Design review of a minibinder against an HK97 gp10 family phage protein

A phenylalanine on a long helix near the target's C-terminus lies amid a site made of several helices and the edge of a β-sheet. The target is an HK97 gp10 family phage protein from Cetobacterium, possibly one domain of it, and the binder is an 86-residue miniprotein. All structures and outcomes here are model predictions, and none has been checked by experiment.

Target sequence: MSLDKLSKDLMKLANSINNGKDSKEFLRKSGNKLKNKTLSVAKSRVNESTGNYIKSIKRGKVYDFKGALAVRTYSTAPHAHLIEYGYIKKDRTGKEHGFQRGKHVFMTAQKDFEDEFYNDTQNFIDDVLMKNEFK

Starting binder sequence: MKLEEFIEKLAEEAAERLVQMEPLSDTEVVLVAGPFSEYMIPALLMIQRAMDETDDEEERKELEELKKEVRKIFKEAYKEAAKERR

This is the structural model for those sequences.
């Protein structure tokens, strides 16, 4: 058996694992962690009387993203981009009255989760390797 | 092709194609872990098999270092991709 054939067989195995039940579960769990971090930042930075922005923050379904499994954390609120990046304040006539700085809820949550996601991914890979090394 | 040469080729392909945590819109972050496992798993398994098959202690030591280098390359690529996203 050539090295090229062996490497192709191992890449097929990795791809099968990567698209399997364990990978989907890993992504759902990771997406929930990112959602929870996003909610924490939102609660600390966003003043709202209704809670509508907080309620709008969701974890999506696992889906195919450019050939790999993925999950997203997102907001359904129509004003979410204004909260994230800020906006020019206007009165009822459209006249400008200054600028509201962005709260950067998603950007901050992303940065704060970065190391944890890498570590969780490595632990997932190590678990997969342990299972296959014993078989 | 030698095992070390193959692993280096995999690492180069992974670095070119590594998919990150990606903001897709103003209020959306995507977590993608597939590229890590797609490239990292076969590389580590190939190295481990070579380590198990050799009786040469010096070769085993070199393979252990290659294994560490693979993990380091992927970690650096992940951190760099995350930085670009910000």
């Amino acid at each position: 058996m050539s090295l090229d054939k062996l490497s192709k067989d191992l890449m097929k195995l990795a791809n099968s694992i990567n698209n399997g039940k364990d990978s989907k579960e890993f992504l759902r769990k990771s997406g929930n962690k990112l959602k929870n971090k996003t909610l924490s930042v939102a609660k600390s930075r966003v003043n709202e009387s209704t809670g509508n922005y907080i309620k709008s923050i969701k974890r999506g379904k696992v889906y195919d993203f450019k050939g790999a499994l993925a999950v997203r954390t997102y907001s359904t609120a129509p004003h979410a981009h204004l909260i994230e990046y800020g906006y020019i304040k206007k009165d009822r006539t459209g006249k400008e009255h200054g600028f509201q700085r962005g709260k950067h809820v998603f950007m901050t949550a992303q940065k704060d989760f970065e190391d944890e996601f890498y570590n969780d991914t490595q632990n997932f890979i190590d678990d997969v390797l342990m299972k296959n090394e014993f078989k | 092709m030698k095992l070390e040469e193959f692993i280096e080729k995999l690492a180069e392909e992974a670095a070119e194609r590594l998919v990150q945590m990606e903001p897709l819109s103003d209020t959306e972050v995507v977590l993608v872990a597939g590229p890590f496992s797609e490239y990292m798993i076969p590389a580590l398994l190939m190295i481990q098999r070579a380590m198990d098959e050799t009786d040469d202690e010096e070769e085993r030591k070199e393979l252990e270092e290659l294994k560490k280098e693979v993990r380091k390359i992927f970690k650096e690529a992940y951190k760099e991709a995350a930085k670009e996203r910000r």

The starting binder had three helices and one strand. The strand paired with target V71 and T73 and lay against that phenylalanine, F117, while helices 2 and 3 met the target's helices. Each step was made from the best design so far and compared with it. Replacements always refer to the binder.

Step 1. K2R/K75L was predicted to be harmless but brought no gain, and was not kept. Position 2 hardly reached the target with either residue. In helix 3, L75 lay against target Y118 as the lysine had, suggesting that either side chain could cover the ring.

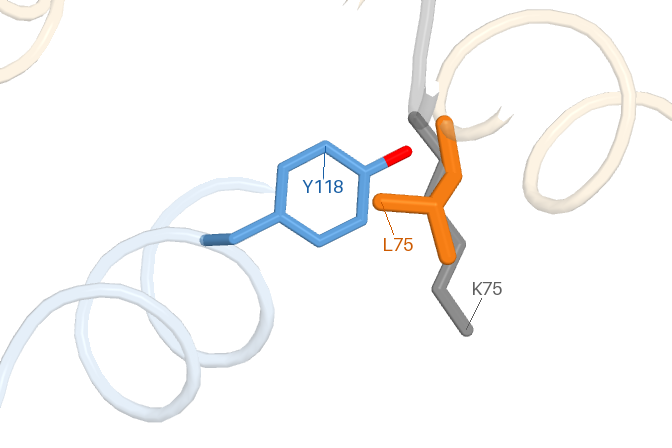
K75L beside target Y118, with the old side chain in gray, the new one in orange and target residues in blue. Throughout, dashed lines are the polar contacts of just the one model drawn; some don't hold up in repeat predictions, and the text doesn't count them.

Step 2. With L31F/A33L, predicted affinity was higher, and this became the best design so far. On the strand, F31 kept target L34, F113 and F117, gaining E114 while losing S30 and V71 packing. At the start of helix 2, L33 retained alanine's contacts with target F26 and L27, reached S23 and made a backbone hydrogen bond with L69. Fuller coverage of this hydrophobic patch may have helped, though the replacements were not separated.

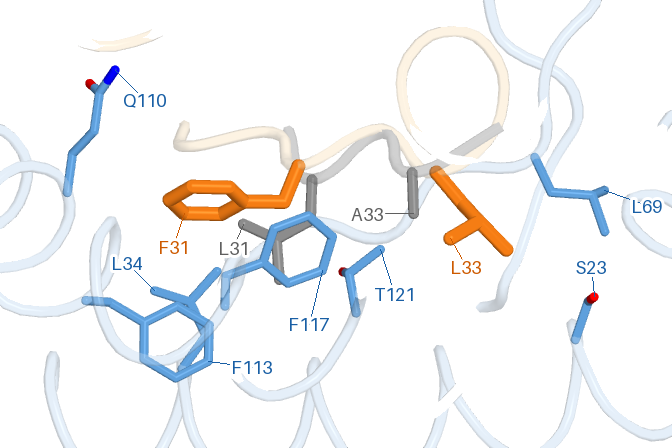
L31F/A33L among target S23, L34, L69, F113 and F117.

Step 3. L33G/R71Y was strongly disfavored by the calculation and dropped. The model could not place this binder reliably, so its contacts are unknown. Glycine removed the side chain that had covered target F26 and L27, and tyrosine removed the helix 3 charge that had paired with target D126. Either loss could have mattered.

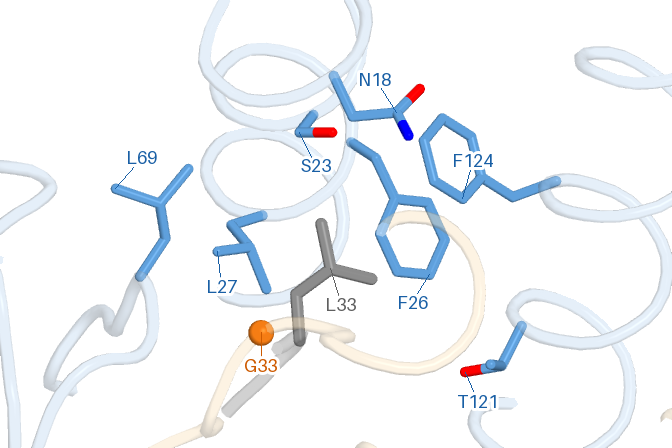
L33G near target S23, F26, L27 and L69.

Step 4. The predicted effect of T27N/V30I/F31L/L45V was positive, and all four were carried forward. N27, in the loop before the strand, added a side-chain hydrogen bond to the backbone of target S75. I30 lay on target F65, whereas valine had met R72. The restored L31 regained target S30 and V71, while V45 in helix 2 kept L10 and F134 but lost L129. No single replacement could be credited, but phenylalanine at 31 was evidently dispensable.

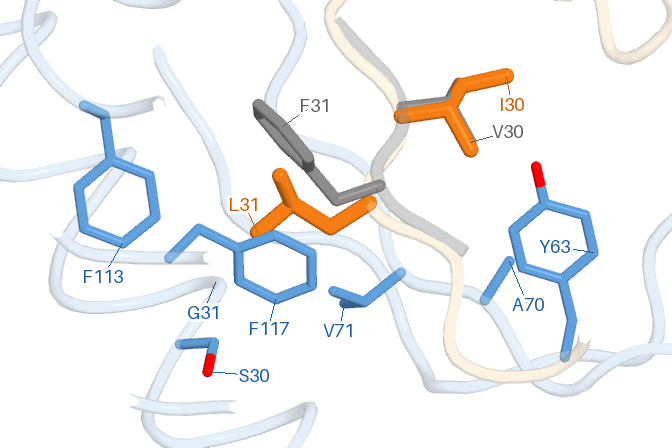
F31L and V30I with target S30, Y63, V71, F113 and F117.

Step 5. E38L/A82M made the binder less likely to bind, by the model, and was set aside. L38 in helix 2 settled against target M11, A14 and N15, which glutamate had only grazed. In helix 3, M82 loosened the contact alanine had made with target E114. The added hydrophobic contact did not yield a net gain.

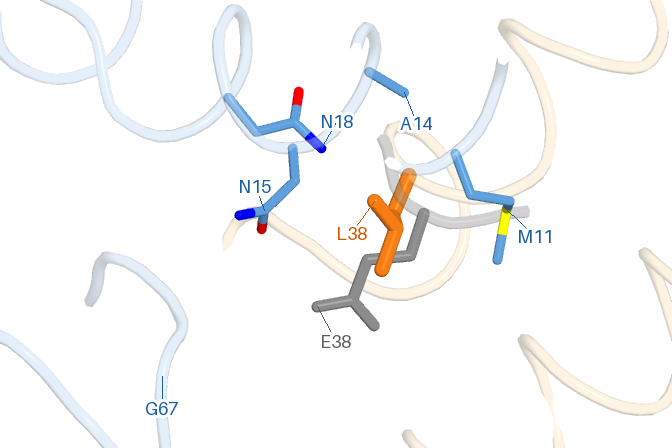
E38L facing target M11, A14 and N15.

Step 6. The calculation favored F36L/Q48Y, which became the best design so far. Both positions lie in helix 2. L36 covered target Y118 and T121 much as phenylalanine had. Y48 gave up glutamine's contact with target K135 to rest on L129 and hydrogen-bond to D126. A ring tipped with a hydroxyl plausibly suits this mixed hydrophobic and acidic surface, although its contribution was not isolated.

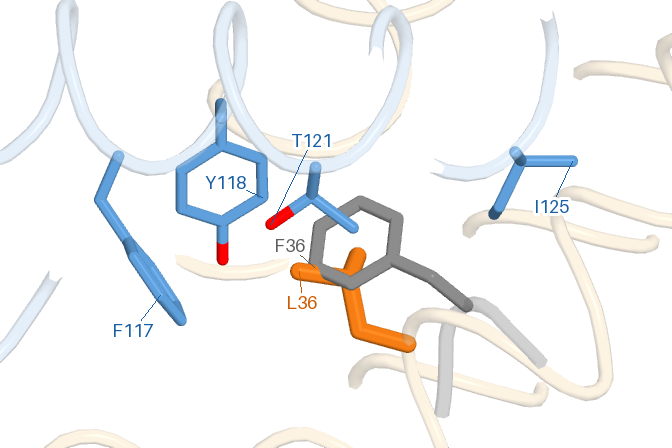
F36L beside target F117, Y118, T121 and I125.

Step 7. Predicted affinity was much lower with E28P/V29D, and the pair was discarded. Both fell in the strand. P28 lost glutamate's salt bridge with target R72 and its contact with Y74, lying instead against A80 and E84. D29 lost valine's packing against target L34, F106 and Q110, along with the backbone pairing to T73. Proline fits strands poorly and aspartate is costly to bury, so both probably disturbed the sheet.

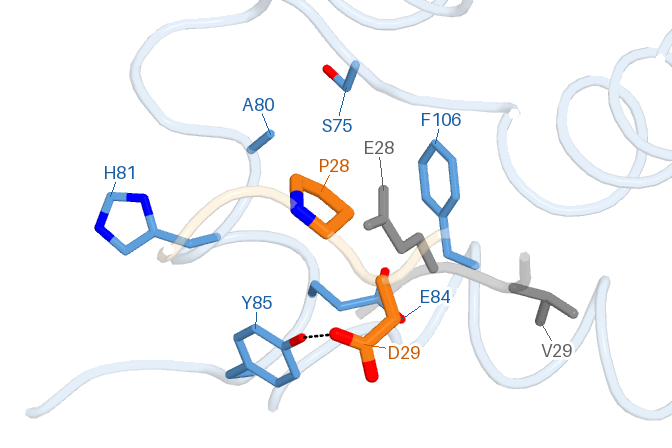
E28P/V29D near target A80, E84 and F106, with the old binder overlaid on the new pose.

Step 8. A15K/L33V/L36I/I41L was predicted to be very harmful and was not kept. Position 15 stayed away from the target. In helix 2, V33 held target F26 and L27 and gained F124, but lost S23 and the backbone bond with L69. I36 lost target Y118, and L41 lay on L129 instead of I125. These swaps all preserved hydrophobicity, suggesting that side-chain shape also mattered along this helix.

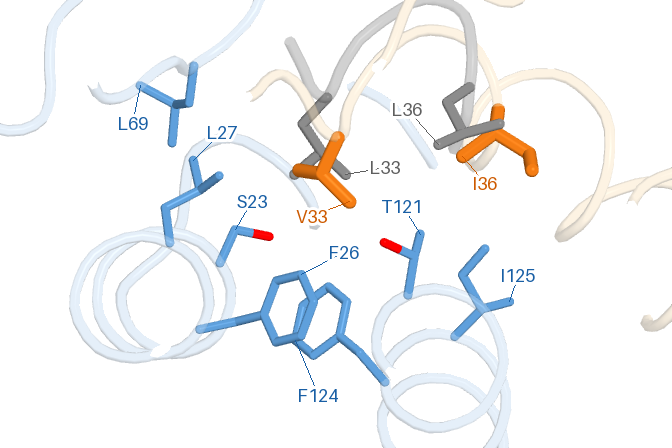
L33V and L36I among target S23, F26, L27, T121 and F124.

Step 9. L18Y/Y48K had a negative predicted effect and was dropped. Position 18 in helix 1 only brushed the target before and after. K48 lost tyrosine's hydrogen bond to target D126 and its contact with L129, and merely grazed F134. Lysine formed no salt bridge with that aspartate, so charge apparently did not substitute for the ring.

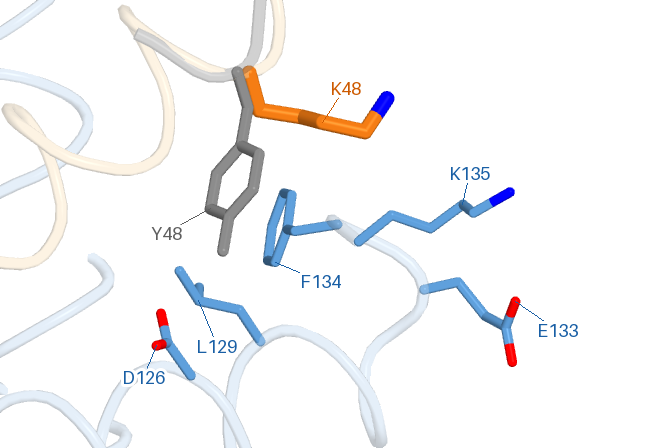
Y48K near target D126, L129 and F134.

Step 10. L24F/R71Y was disfavored by the calculation and left behind. In the loop before the strand, F24 reached target F106 and M107, where leucine had made little contact. R71 had lain along target Y118, N119 and Q122, hydrogen-bonding to the last two. Y71 lost N119 but bonded to target Y118 and D126, while binder Y48 lost its own bond to D126. The two tyrosines may have competed.

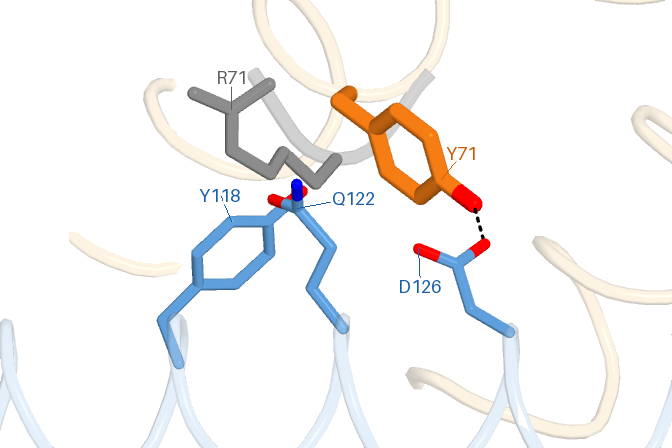
R71Y with target Y118, Q122 and D126, with the old binder overlaid on the new pose.

Step 11. By the model, L18N/V45N was far less likely to bind, and it was rejected. N18 lost leucine's marginal contact with target Y118. V45 had rested on target L129, whereas N45 only skimmed L10, L13 and L129. These leucines offer an amide no side-chain hydrogen bonds, a likely source of the penalty.

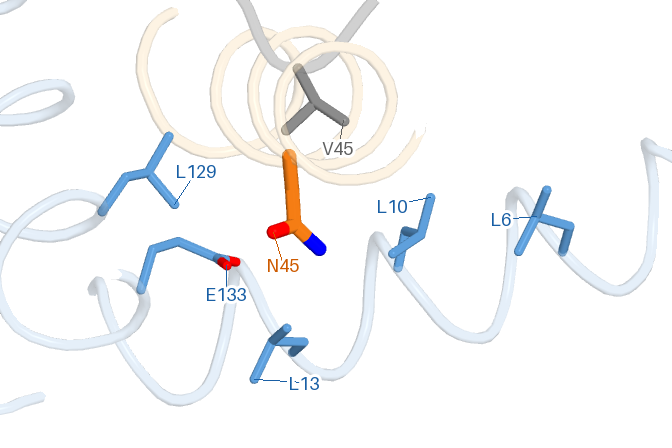
V45N facing target L10, L13 and L129.

Step 12. L31T/L36E/V45G/R49Y gave much lower predicted affinity and was not adopted. T31 preserved the backbone pairing with target V71, but of leucine's packing partners only F117 remained. E36 lost target Y118, and G45 scarcely reached L129. Y49 gained target L6, which probably could not offset stripping three hydrophobic positions at once.

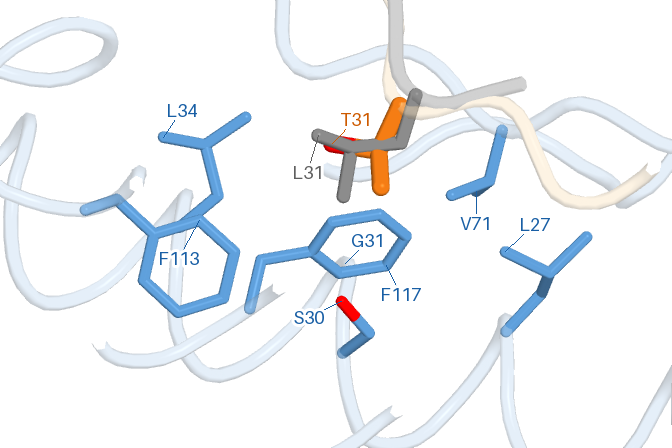
L31T among target S30, L34, V71, F113 and F117.

Step 13. L24V/S37A was predicted to be helpful and became the best design so far. Position 24 remained at the fringe, near target Q110. In helix 2, A37 kept serine's contact with target I125 and added I17. Alanine favors helices and suits a spot between two isoleucines, making it the likelier contributor, though it was not tried alone.

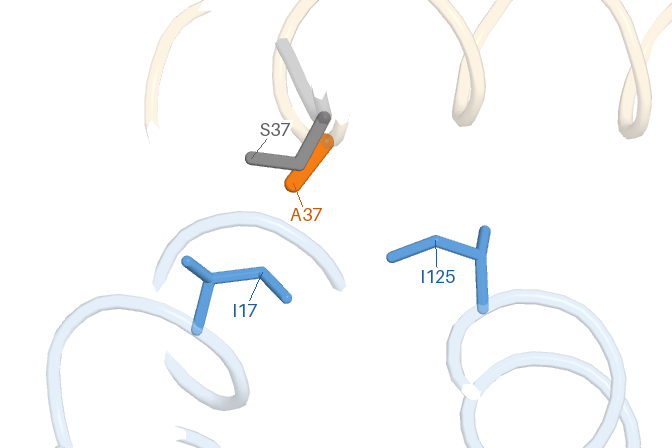
S37A between target I17 and I125.

Step 14. E4K/R85A left predicted affinity essentially unchanged and was not retained. Neither position, one in helix 1 and the other at the end of helix 3, held a lasting contact with the target before or after. Charge there seemed to matter little.

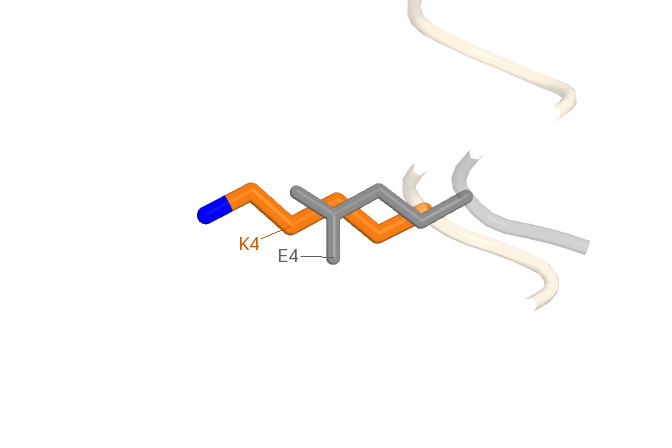
E4K, with no target residue close enough to be drawn.

Step 15. The calculation strongly disfavored R17K/L31A/Y48F/R71Y, and it was discarded. Position 17 stayed off the target. Like threonine earlier, A31 retained only target F117 and the backbone pairing with V71. F48 lacked the hydroxyl that had bonded to target D126, and it also lost L129. Y71 bonded to D126 but again lost N119. The blame could not be divided among these losses.

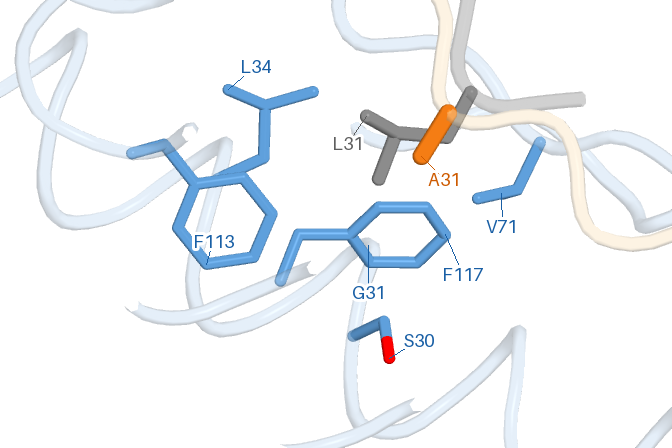
L31A among target S30, L34, V71, F113 and F117.

Step 16. The predicted effect of E4K/R71Y was strongly negative, and the pair was dropped. K4 made no lasting contact. Y71 merely rested on target Q122, without arginine's hydrogen bonds or its contacts with Y118 and N119. Since E4K had appeared harmless in step 14, R71Y was the probable cause.

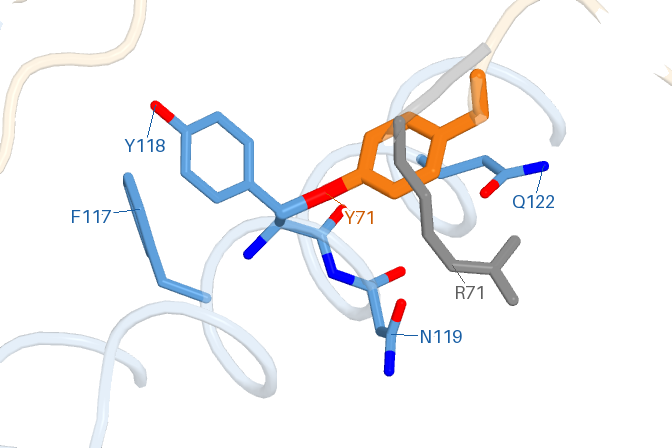
R71Y beside target Y118, N119 and Q122.

Step 17. R71Y/E80K lowered predicted affinity and was not kept. Position 80 in helix 3 stayed clear of the target with either charge. Y71 bonded to target Y118 and D126 and lay on Q122, but once more lost N119. Every variant carrying R71Y fared worse, suggesting that arginine's long, flexible, charged side chain fitted this stretch better than a rigid ring.

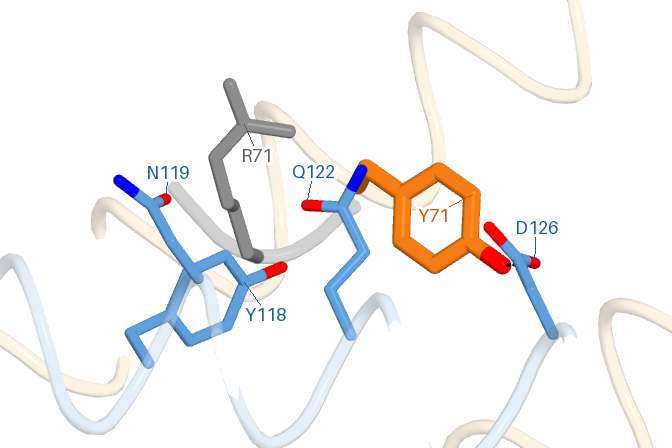
R71Y with target Y118, N119, Q122 and D126.

The best design overall came from step 13 and carried L24V/T27N/V30I/A33L/F36L/S37A/L45V/Q48Y. Its predicted affinity was much higher than that of the starting binder, and its interface was modelled with confidence.

Final binder sequence: MKLEEFIEKLAEEAAERLVQMEPVSDNEVILVLGPLAEYMIPALVMIYRAMDETDDEEERKELEELKKEVRKIFKEAYKEAAKERR

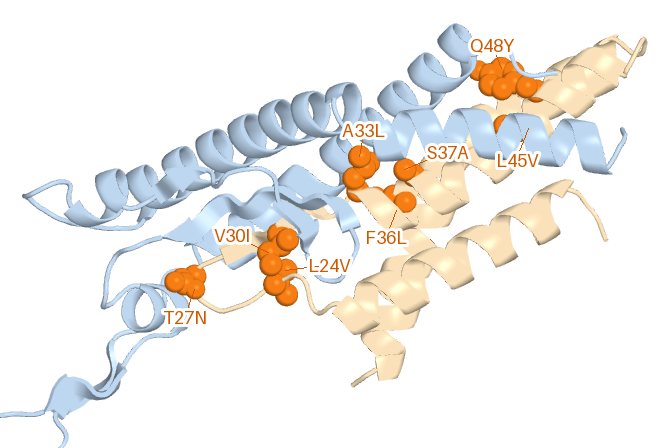
The final complex, with the target in pale blue, the binder in pale orange and side chains that differ from the start as orange spheres.

The predictions favored a binder that extends the target's sheet and covers the hydrophobic surfaces beside it, although the evidence came from replacements made in groups. On the strand, they favored E28 opposite target R72, V29 against L34 and F106, and a large hydrophobic residue at 31, such as leucine, against L34, F113 and F117. In helix 2, they favored leucine at 33 over target F26 and L27, leucine at 36 on Y118 and T121, and alanine at 37 between I17 and I125. Further along, the preferred designs had I41 on target I125, V45 on L129, and Y48 covering L129 while bonding to D126. In helix 3, they kept R71 along target Y118, N119 and Q122.

The calculation disfavored designs with proline at binder position 28 and aspartate at 29, small or polar residues at 31, glycine or asparagine at 45, or glycine or valine at 33. The same held for those with isoleucine or glutamate at 36, lysine or phenylalanine at 48, or tyrosine at 71. Changing charges away from the interface offered no predicted benefit.